# Reshaping a minibinder for a Persicobacter protein

The target is a carboxypeptidase-like regulatory domain-containing protein from Persicobacter.

Target sequence: MSQHLHLILFFSFLIFSSCKQPEQTTSGTVKGQITWASGNMMPSIGTAPQQPTGVERTIHFAVPVKDANIKRNAEGLIDKAGIEIVESAKSNADGQFEIALPAGKYSVLTEEDGGLFANSMNGQGELNPVTVTSGGVATMNIVVNYKAVY

Starting binder sequence: DSEEEKLRKIKERGRRILDFLEKAVKKSEYLQKFVKEIREFLEEEDDYGVLASLFGGVEKEPEDVSSPEKYKKLKLMQVFLQILRNFAAQQ

Co-folded model of the target and the binder:
Amino acid sequence: MSQHLHLILFFSFLIFSSCKQPEQTTSGTVKGQITWASGNMMPSIGTAPQQPTGVERTIHFAVPVKDANIKRNAEGLIDKAGIEIVESAKSNADGQFEIALPAGKYSVLTEEDGGLFANSMNGQGELNPVTVTSGGVATMNIVVNYKAVY
Amino acid sequence: DSEEEKLRKIKERGRRILDFLEKAVKKSEYLQKFVKEIREFLEEEDDYGVLASLFGGVEKEPEDVSSPEKYKKLKLMQVFLQILRNFAAQQ
């Protein structure tokens, strides 16, 4: 009786000693909305300004892309050559997306018919830059407007 | 207005826009070259419709882009101008 009870206590102590603290996360979240704008975006007399609408797109998160290292086609879309895509997401019908990524820096590029799209850069010439911090949330909203007139 | 007066007015508008953008990007050597490229395009282009599609002074799409090369250059100027506007909006 007593030996069996002591054995149970030692076994229970070893089980409790196997508890470990959760590992620190090395990933974060990017979320946002992809919207589409095309045609004449200037207001007309008697009409409300047109608003971009949510759209389904494949969204690539690439190793940071410098504008100096890419080629654009006749529509201004970016050639995929030399771009290292780390992960991809899809936006829903309202254009909303959310994805978990390793902490780090990325360029965010949408897949279009004939190439990739980006319309912003930082002062160092990196396209659509986003920084993902461990356990953080970054927001990236993109208006896809290579067919719009302003 | 006459066609020459419309061209003069759109070039004046383009110059004001580029002067503003040049100030906004003064700390970025890389972005400054886009302002220079767009400014050169503005001063050399004599087609009102082409310039209006870029600087938005009149609600008009370019109807008479004369060559594939000019069309591609116009599209690149539009991309560069949008990049500069987005950067300036964050300043």

All structures and binding effects here are computed rather than measured, and they may be mistaken.

## 1. Glu59 to Phe and Asn86 to Phe

The binder's Glu59, in a loop, rests against target Asn40, while Asn86, in its fourth helix, hydrogen-bonds to the backbone of target Asn119. This mutant is predicted to bind far worse than its parent, the starting design.

It cannot be placed reliably on the target. Phenylalanine's side chain cannot make the hydrogen bond of Asn86, a possible cost, though either replacement could be responsible.

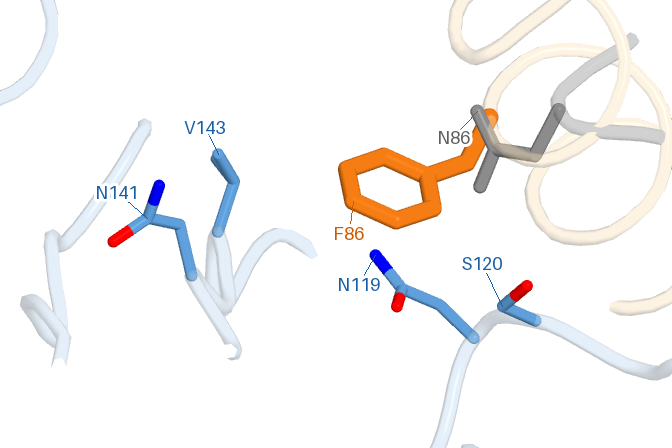
Asn86 to Phe near target Asn119 and Ser120, with the old side chain gray, the new one orange and target residues blue. Here and below, any dashes link polar atoms that lie close in one sampled model; the text follows the consensus of the predictions, so the two can differ.

## 2. Leu31 to Tyr and Glu61 to Lys

Leu31, in the binder's second helix, lies against target Met121, and the loop residue Glu61 only grazes target Val149. The modelled interaction loses much of the parent's strength.

No dependable binding geometry emerges. Tyrosine may be too bulky beside Met121, but the charge reversal at position 61 could also contribute.

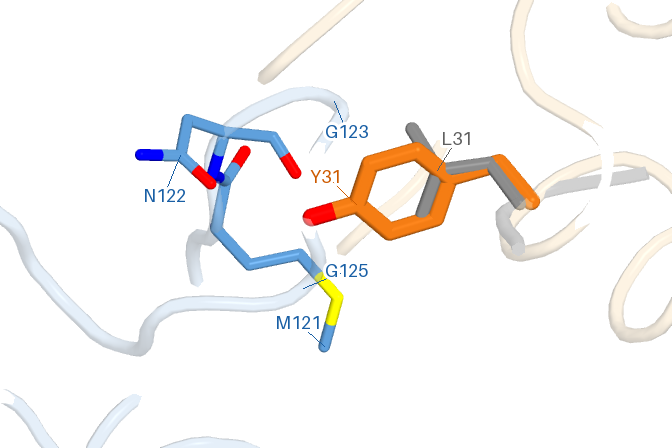
Leu31 to Tyr near target Met121 and Gly123, with the mutant overlaid on the parent's pose.

## 3. Tyr30 to Phe and Val79 to Asp

Tyr30, in the second helix, hydrogen-bonds to target Asp67 and the Ala68 backbone, and also contacts Met121 and Gly125. Val79, in the fourth helix, leans on target Arg72. Relative to the parent, predicted binding deteriorates sharply.

The mutant's position is uncertain. Phenylalanine lacks tyrosine's hydrogen-bonding hydroxyl, and aspartate puts a charge where a nonpolar group sat, so both are plausible liabilities.

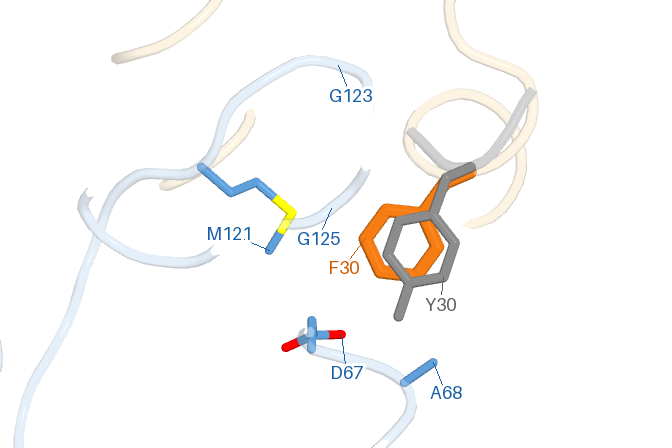
Tyr30 to Phe near target Asp67, Ala68 and Met121, with the mutant overlaid on the parent's pose.

## 4. Leu31 to Asn and Glu61 to Ile

Again the replacements fall on the leucine against target Met121 and the glutamate at the edge of Val149. Binding is expected to decrease greatly.

Asn31 merely brushes target Met121, Asn122 and Gly123, and Ile61 finds no lasting partner. Some fourth-helix contacts shift, and binder Tyr71 loses its hydrogen bond to target Glu75. A polar asparagine probably covers the methionine poorly, although its effect is not isolated.

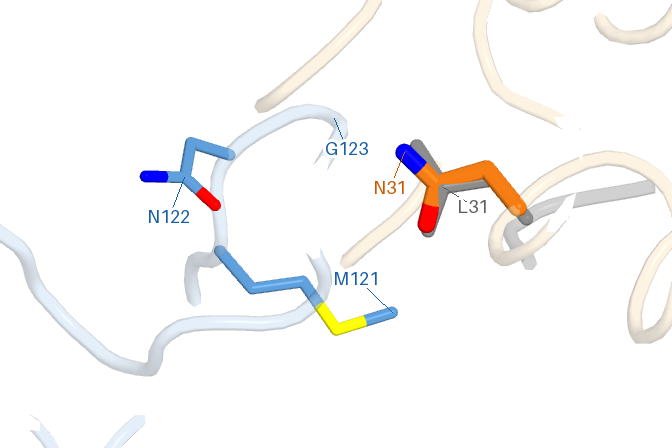
Leu31 to Asn beside target Met121, Asn122 and Gly123.

## 5. Leu31 to Met and Ile83 to Met

Both binder residues touch target Met121, and Ile83, in the fourth helix, also meets Asn119. The mutant is predicted to leave the binder less able to bind.

Met31 keeps its contact, and Met83 extends to target Ser120 and Leu127, while the bond from binder Tyr71 to target Glu75 disappears. Touching more of the target does not guarantee a better fit, and these contacts do not reveal which replacement is costly.

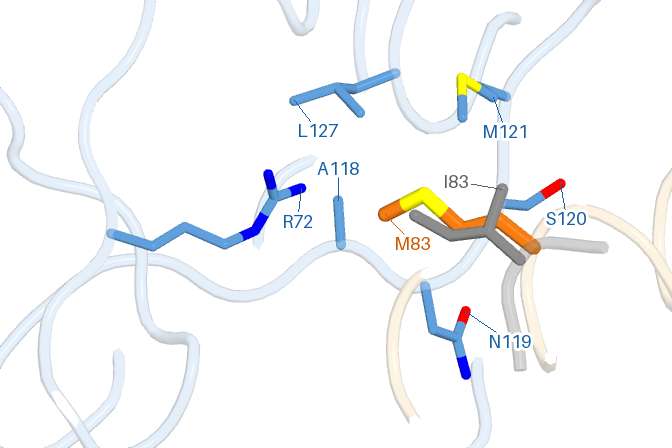
Ile83 to Met among target Asn119, Ser120, Met121 and Leu127.

## 6. Glu59 to Arg and Lys72 to Leu

Binder Glu59 touches target Asn40, and binder Lys72, in the fourth helix, touches target Ala74. The computed interface binds far worse.

Arg59 lies against target Val149 instead, and Leu72 still meets Ala74. Binder Tyr71 loses its bond to target Glu75, and binder Leu76 leaves target Arg72. The two changes in charge may unsettle how the fourth helix sits.

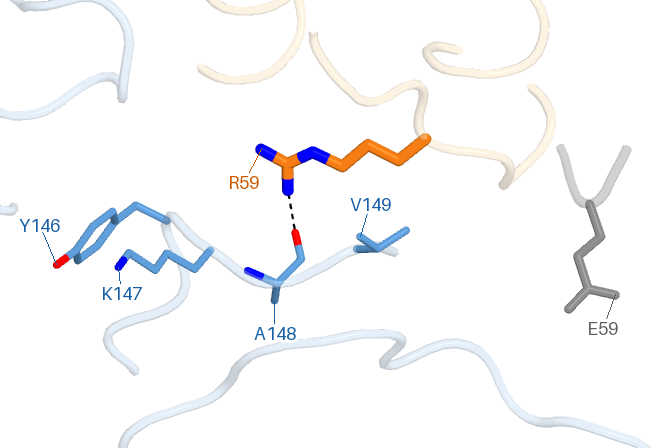
Glu59 to Arg near target Lys147 and Val149, with the parent overlaid on the mutant's pose.

## 7. Leu76 to Phe and Phe87 to Met

In the fourth helix, Leu76 contacts target Arg72, and Phe87 covers target Asn122 and Gly123. The interaction is predicted to lose a great deal of strength.

No trustworthy complex is obtained. A ring might crowd Arg72, or a flexible methionine might cover the target loop less well than a flat ring does.

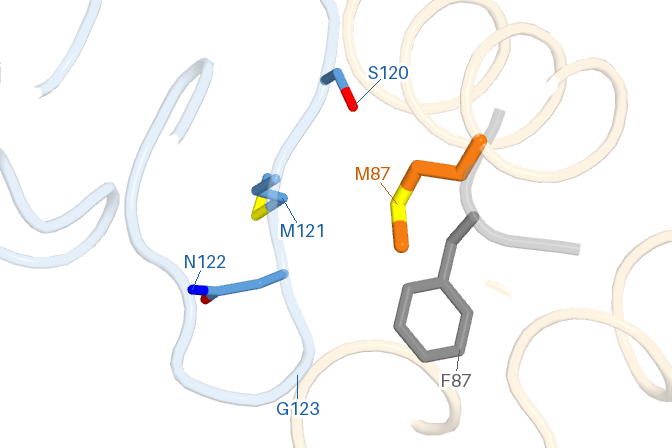
Phe87 to Met near target Met121, Asn122 and Gly123.

## 8. Phe80 to Tyr

Phe80, in the fourth helix, makes only glancing contact with target Arg72. Predicted binding improves, and this mutant becomes the parent.

Tyr80 hydrogen-bonds to target Asp67 and Arg72 and nestles against Asp67 and Met121, although binder Phe34 loses its contact with Met121. The only chemical addition is a hydroxyl, which likely helps by giving an underused ring polar partners.

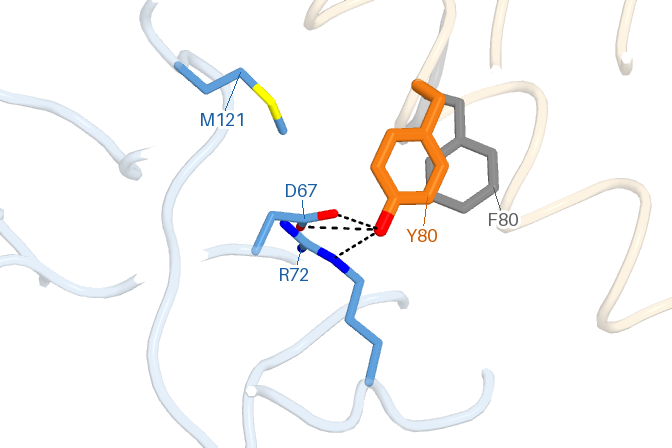
Phe80 to Tyr among target Asp67, Arg72 and Met121.

## 9. Leu31 to Tyr and Lys72 to Phe

Leu31 sits against target Met121. In this parent, binder Lys72 touches target Ala74 and hydrogen-bonds to the backbone of target Arg72. Binding is expected to fall steeply.

As with the earlier Tyr31 mutant, no convincing placement is found. The repetition suggests that position 31 has little room for a ring, but Phe72 also gives up a hydrogen bond.

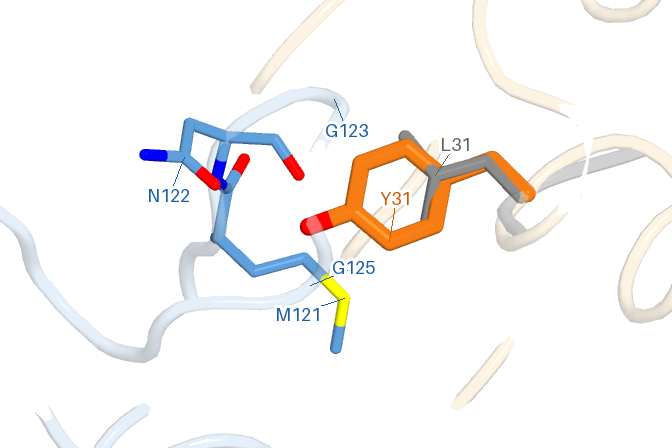
Leu31 to Tyr near target Met121 and Gly123, with the mutant superimposed on the parent's pose.

## 10. Tyr30 to Leu and Phe34 to Tyr

Tyr30 bonds to target Asp67 and Ala68, while Phe34, a helical turn away, just skims Asp67. The binder is predicted to be much less able to bind.

Leu30 retains only faint contact with target Met121 and Gly125. Tyr34 bonds to Asp67 and meets Met121, but Tyr80 loses its own Asp67 bond, and binder Ser28 and Leu76 lose packing. A new tyrosine nearby apparently cannot make up for these losses.

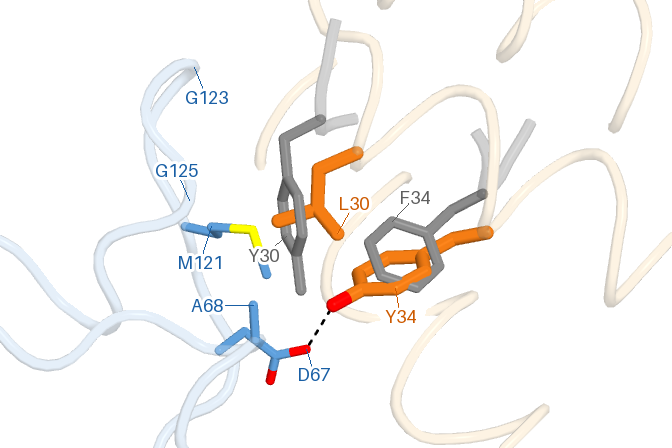
Tyr30 to Leu and Phe34 to Tyr near target Asp67, Ala68 and Met121.

## 11. Lys75 to Asp

The binder's Lys75, in the fourth helix, only lightly touches target Ala74 and Tyr146 in this parent. The modelled interface binds far worse.

The new aspartate sits against target Glu75, bringing negative charges together. Despite some new contacts elsewhere, binder Tyr80 loses its bonds to target Asp67 and Arg72. Repulsion probably shifts the helix, so even a lightly engaged position can matter through its charge.

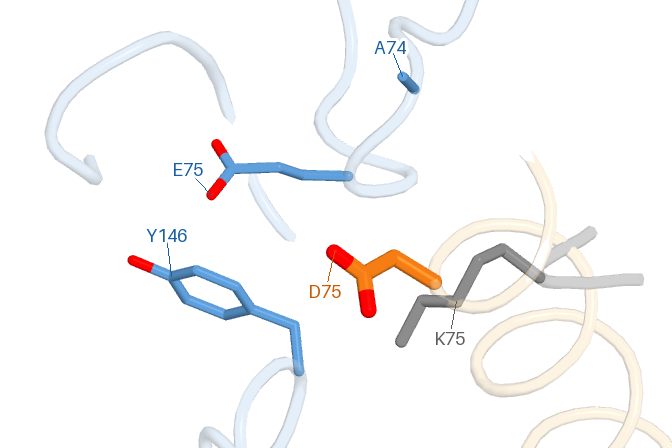
Lys75 to Asp near target Ala74, Glu75 and Tyr146.

## 12. Gln82 to Asn and Phe87 to His

Gln82, in the fourth helix, grazes target Asn119 and Asn145, and Phe87 lies over target Asn122 and Gly123. The predicted interaction keeps roughly the parent's strength, and the parent stays.

Asn82 remains marginal. His87 still meets Asn122 and exchanges the Gly123 contact for a hydrogen bond to the Met121 backbone, which may be an even trade.

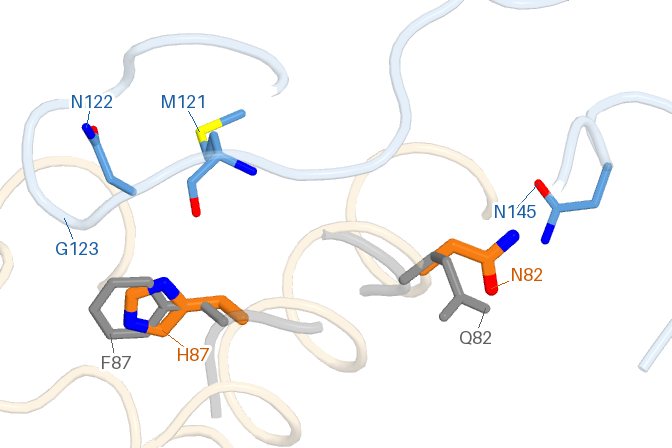
Phe87 to His and Gln82 to Asn near target Met121, Asn122 and Asn145.

## 13. Gln82 to Asn and Ile83 to Met

Gln82 is loosely engaged with target Asn119 and Asn145, while Ile83 now contacts target Asn119, Ser120 and Met121. Computed binding improves, and both replacements enter the parent.

Met83 keeps the same partners, and Asn82 adds a faint touch on target Tyr150. Binder Leu31 gains target Gly123, and Phe34 regains Met121, suggesting a snugger fit around that loop. Neither replacement earns the credit alone. Met83 also appeared in the weaker fifth mutant, so its value may depend on its neighbors.

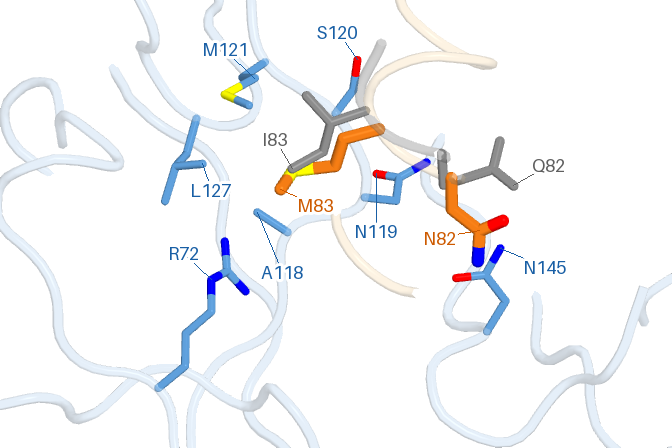
Ile83 to Met and Gln82 to Asn near target Asn119, Ser120, Met121 and Asn145.

## 14. Tyr30 to His and Lys72 to Met

Tyr30 holds target Asp67 and Ala68 through hydrogen bonds, and binder Lys72 rests on target Ala74. Binding is expected to decrease greatly.

Met72 preserves the Ala74 contact. His30 still meets target Met121 and Gly125 but no longer engages Asp67 or Ala68, probably because it is too short. Like phenylalanine and leucine, it lacks the tyrosine hydroxyl, though each came with a second replacement.

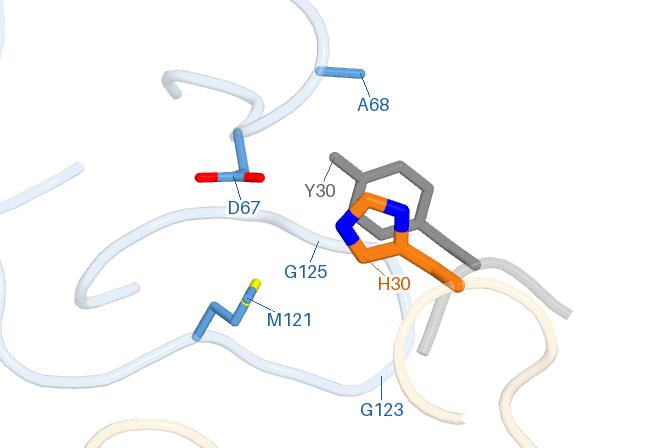
Tyr30 to His near target Asp67, Ala68, Met121 and Gly125.

## 15. Lys60 to Met and Asn82 to Ile

Lys60, in a binder loop, has no persistent target contact, and Asn82 only brushes target Asn119, Asn145 and Tyr150. The mutant is predicted to be better able to bind, and it becomes the parent.

Met60 also stays clear of the target, whereas Ile82 settles against those same target residues. Its branched, nonpolar side chain likely fills the space better than asparagine, although an indirect contribution from Met60 remains possible.

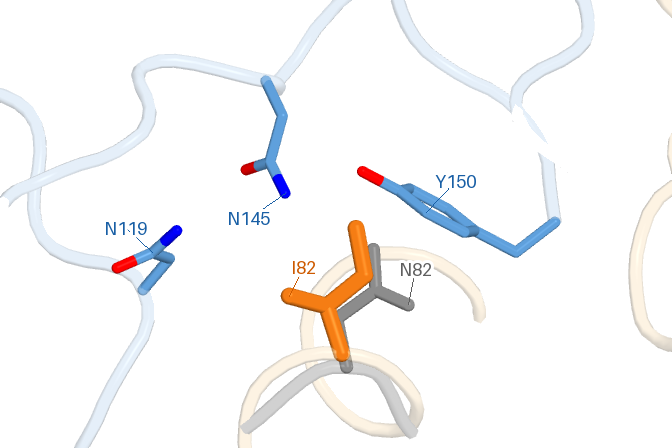
Asn82 to Ile beside target Asn119, Asn145 and Tyr150.

## 16. Gly57 to Val

Gly57, in a binder loop, hydrogen-bonds through its backbone to target Asn40. The modelled interface binds worse, so the parent is retained.

Val57 loses that bond and only skims target Val149 and Tyr150. Binder Met83 gains target Leu127, but Glu59 leaves target Gly39, and Ile82 leaves Asn119 and Asn145. Glycine probably allows a close approach or backbone shape that valine cannot match.

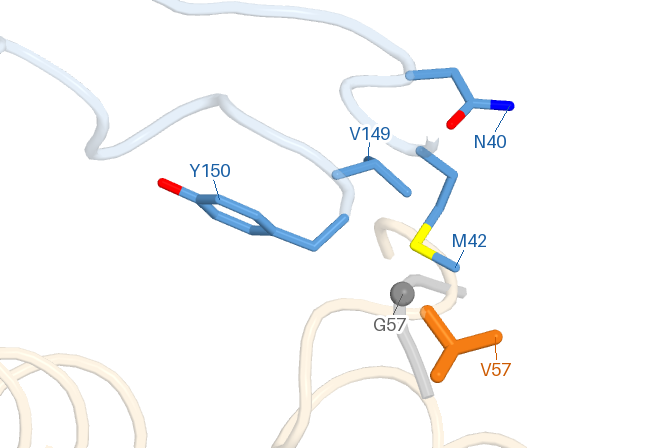
Gly57 to Val near target Asn40, Met42, Val149 and Tyr150.

## What the predictions favor

The best design is the fifteenth mutant, which carries Lys60 to Met, Phe80 to Tyr, Gln82 to Ile and Ile83 to Met. It is predicted to bind far better than the starting design, with a confidently modelled interface.

Final binder sequence: DSEEEKLRKIKERGRRILDFLEKAVKKSEYLQKFVKEIREFLEEEDDYGVLASLFGGVEMEPEDVSSPEKYKKLKLMQVYLIMLRNFAAQQ

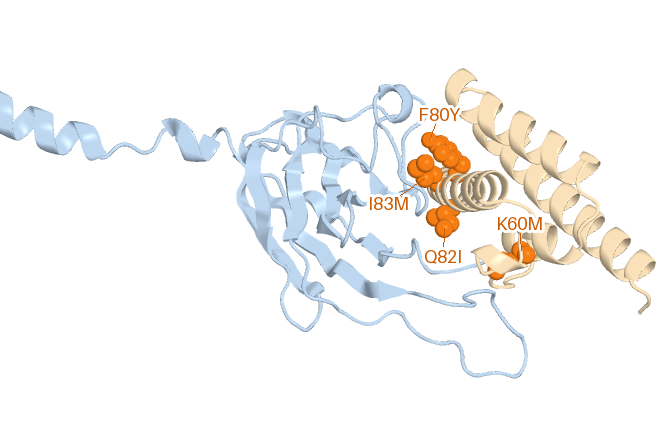
The final complex, with the target pale blue, the binder pale orange and side chains that differ from the start as orange spheres.

The predictions favor surrounding target Met121 with binder Tyr30, Leu31, Phe34, Tyr80 and Met83. Tyrosine suits positions 30 and 80, where it combines ring packing with a hydrogen bond to target Asp67. The case is clearest at 80, where the replacement was made alone. Leucine remains the preferred residue at 31.

Along the same target loop, binder Ser28 and Asn86 supply small polar groups that bond to the backbone of Gly123 and Asn119. Position 87 appears to suit a ring, either phenylalanine or histidine, and position 82 a branched, nonpolar side chain against target Asn119, Asn145 and Tyr150. At the edges, binder Lys72 and Leu76 meet target Ala74 and Arg72, while Gly57 bonds to target Asn40.

The clearest things to avoid are a negative charge at binder position 75, beside target Glu75, and a bulky side chain in place of Gly57. With less certainty, since they rest on paired replacements, the predictions also disfavor giving up Tyr30, Leu31 or Lys72.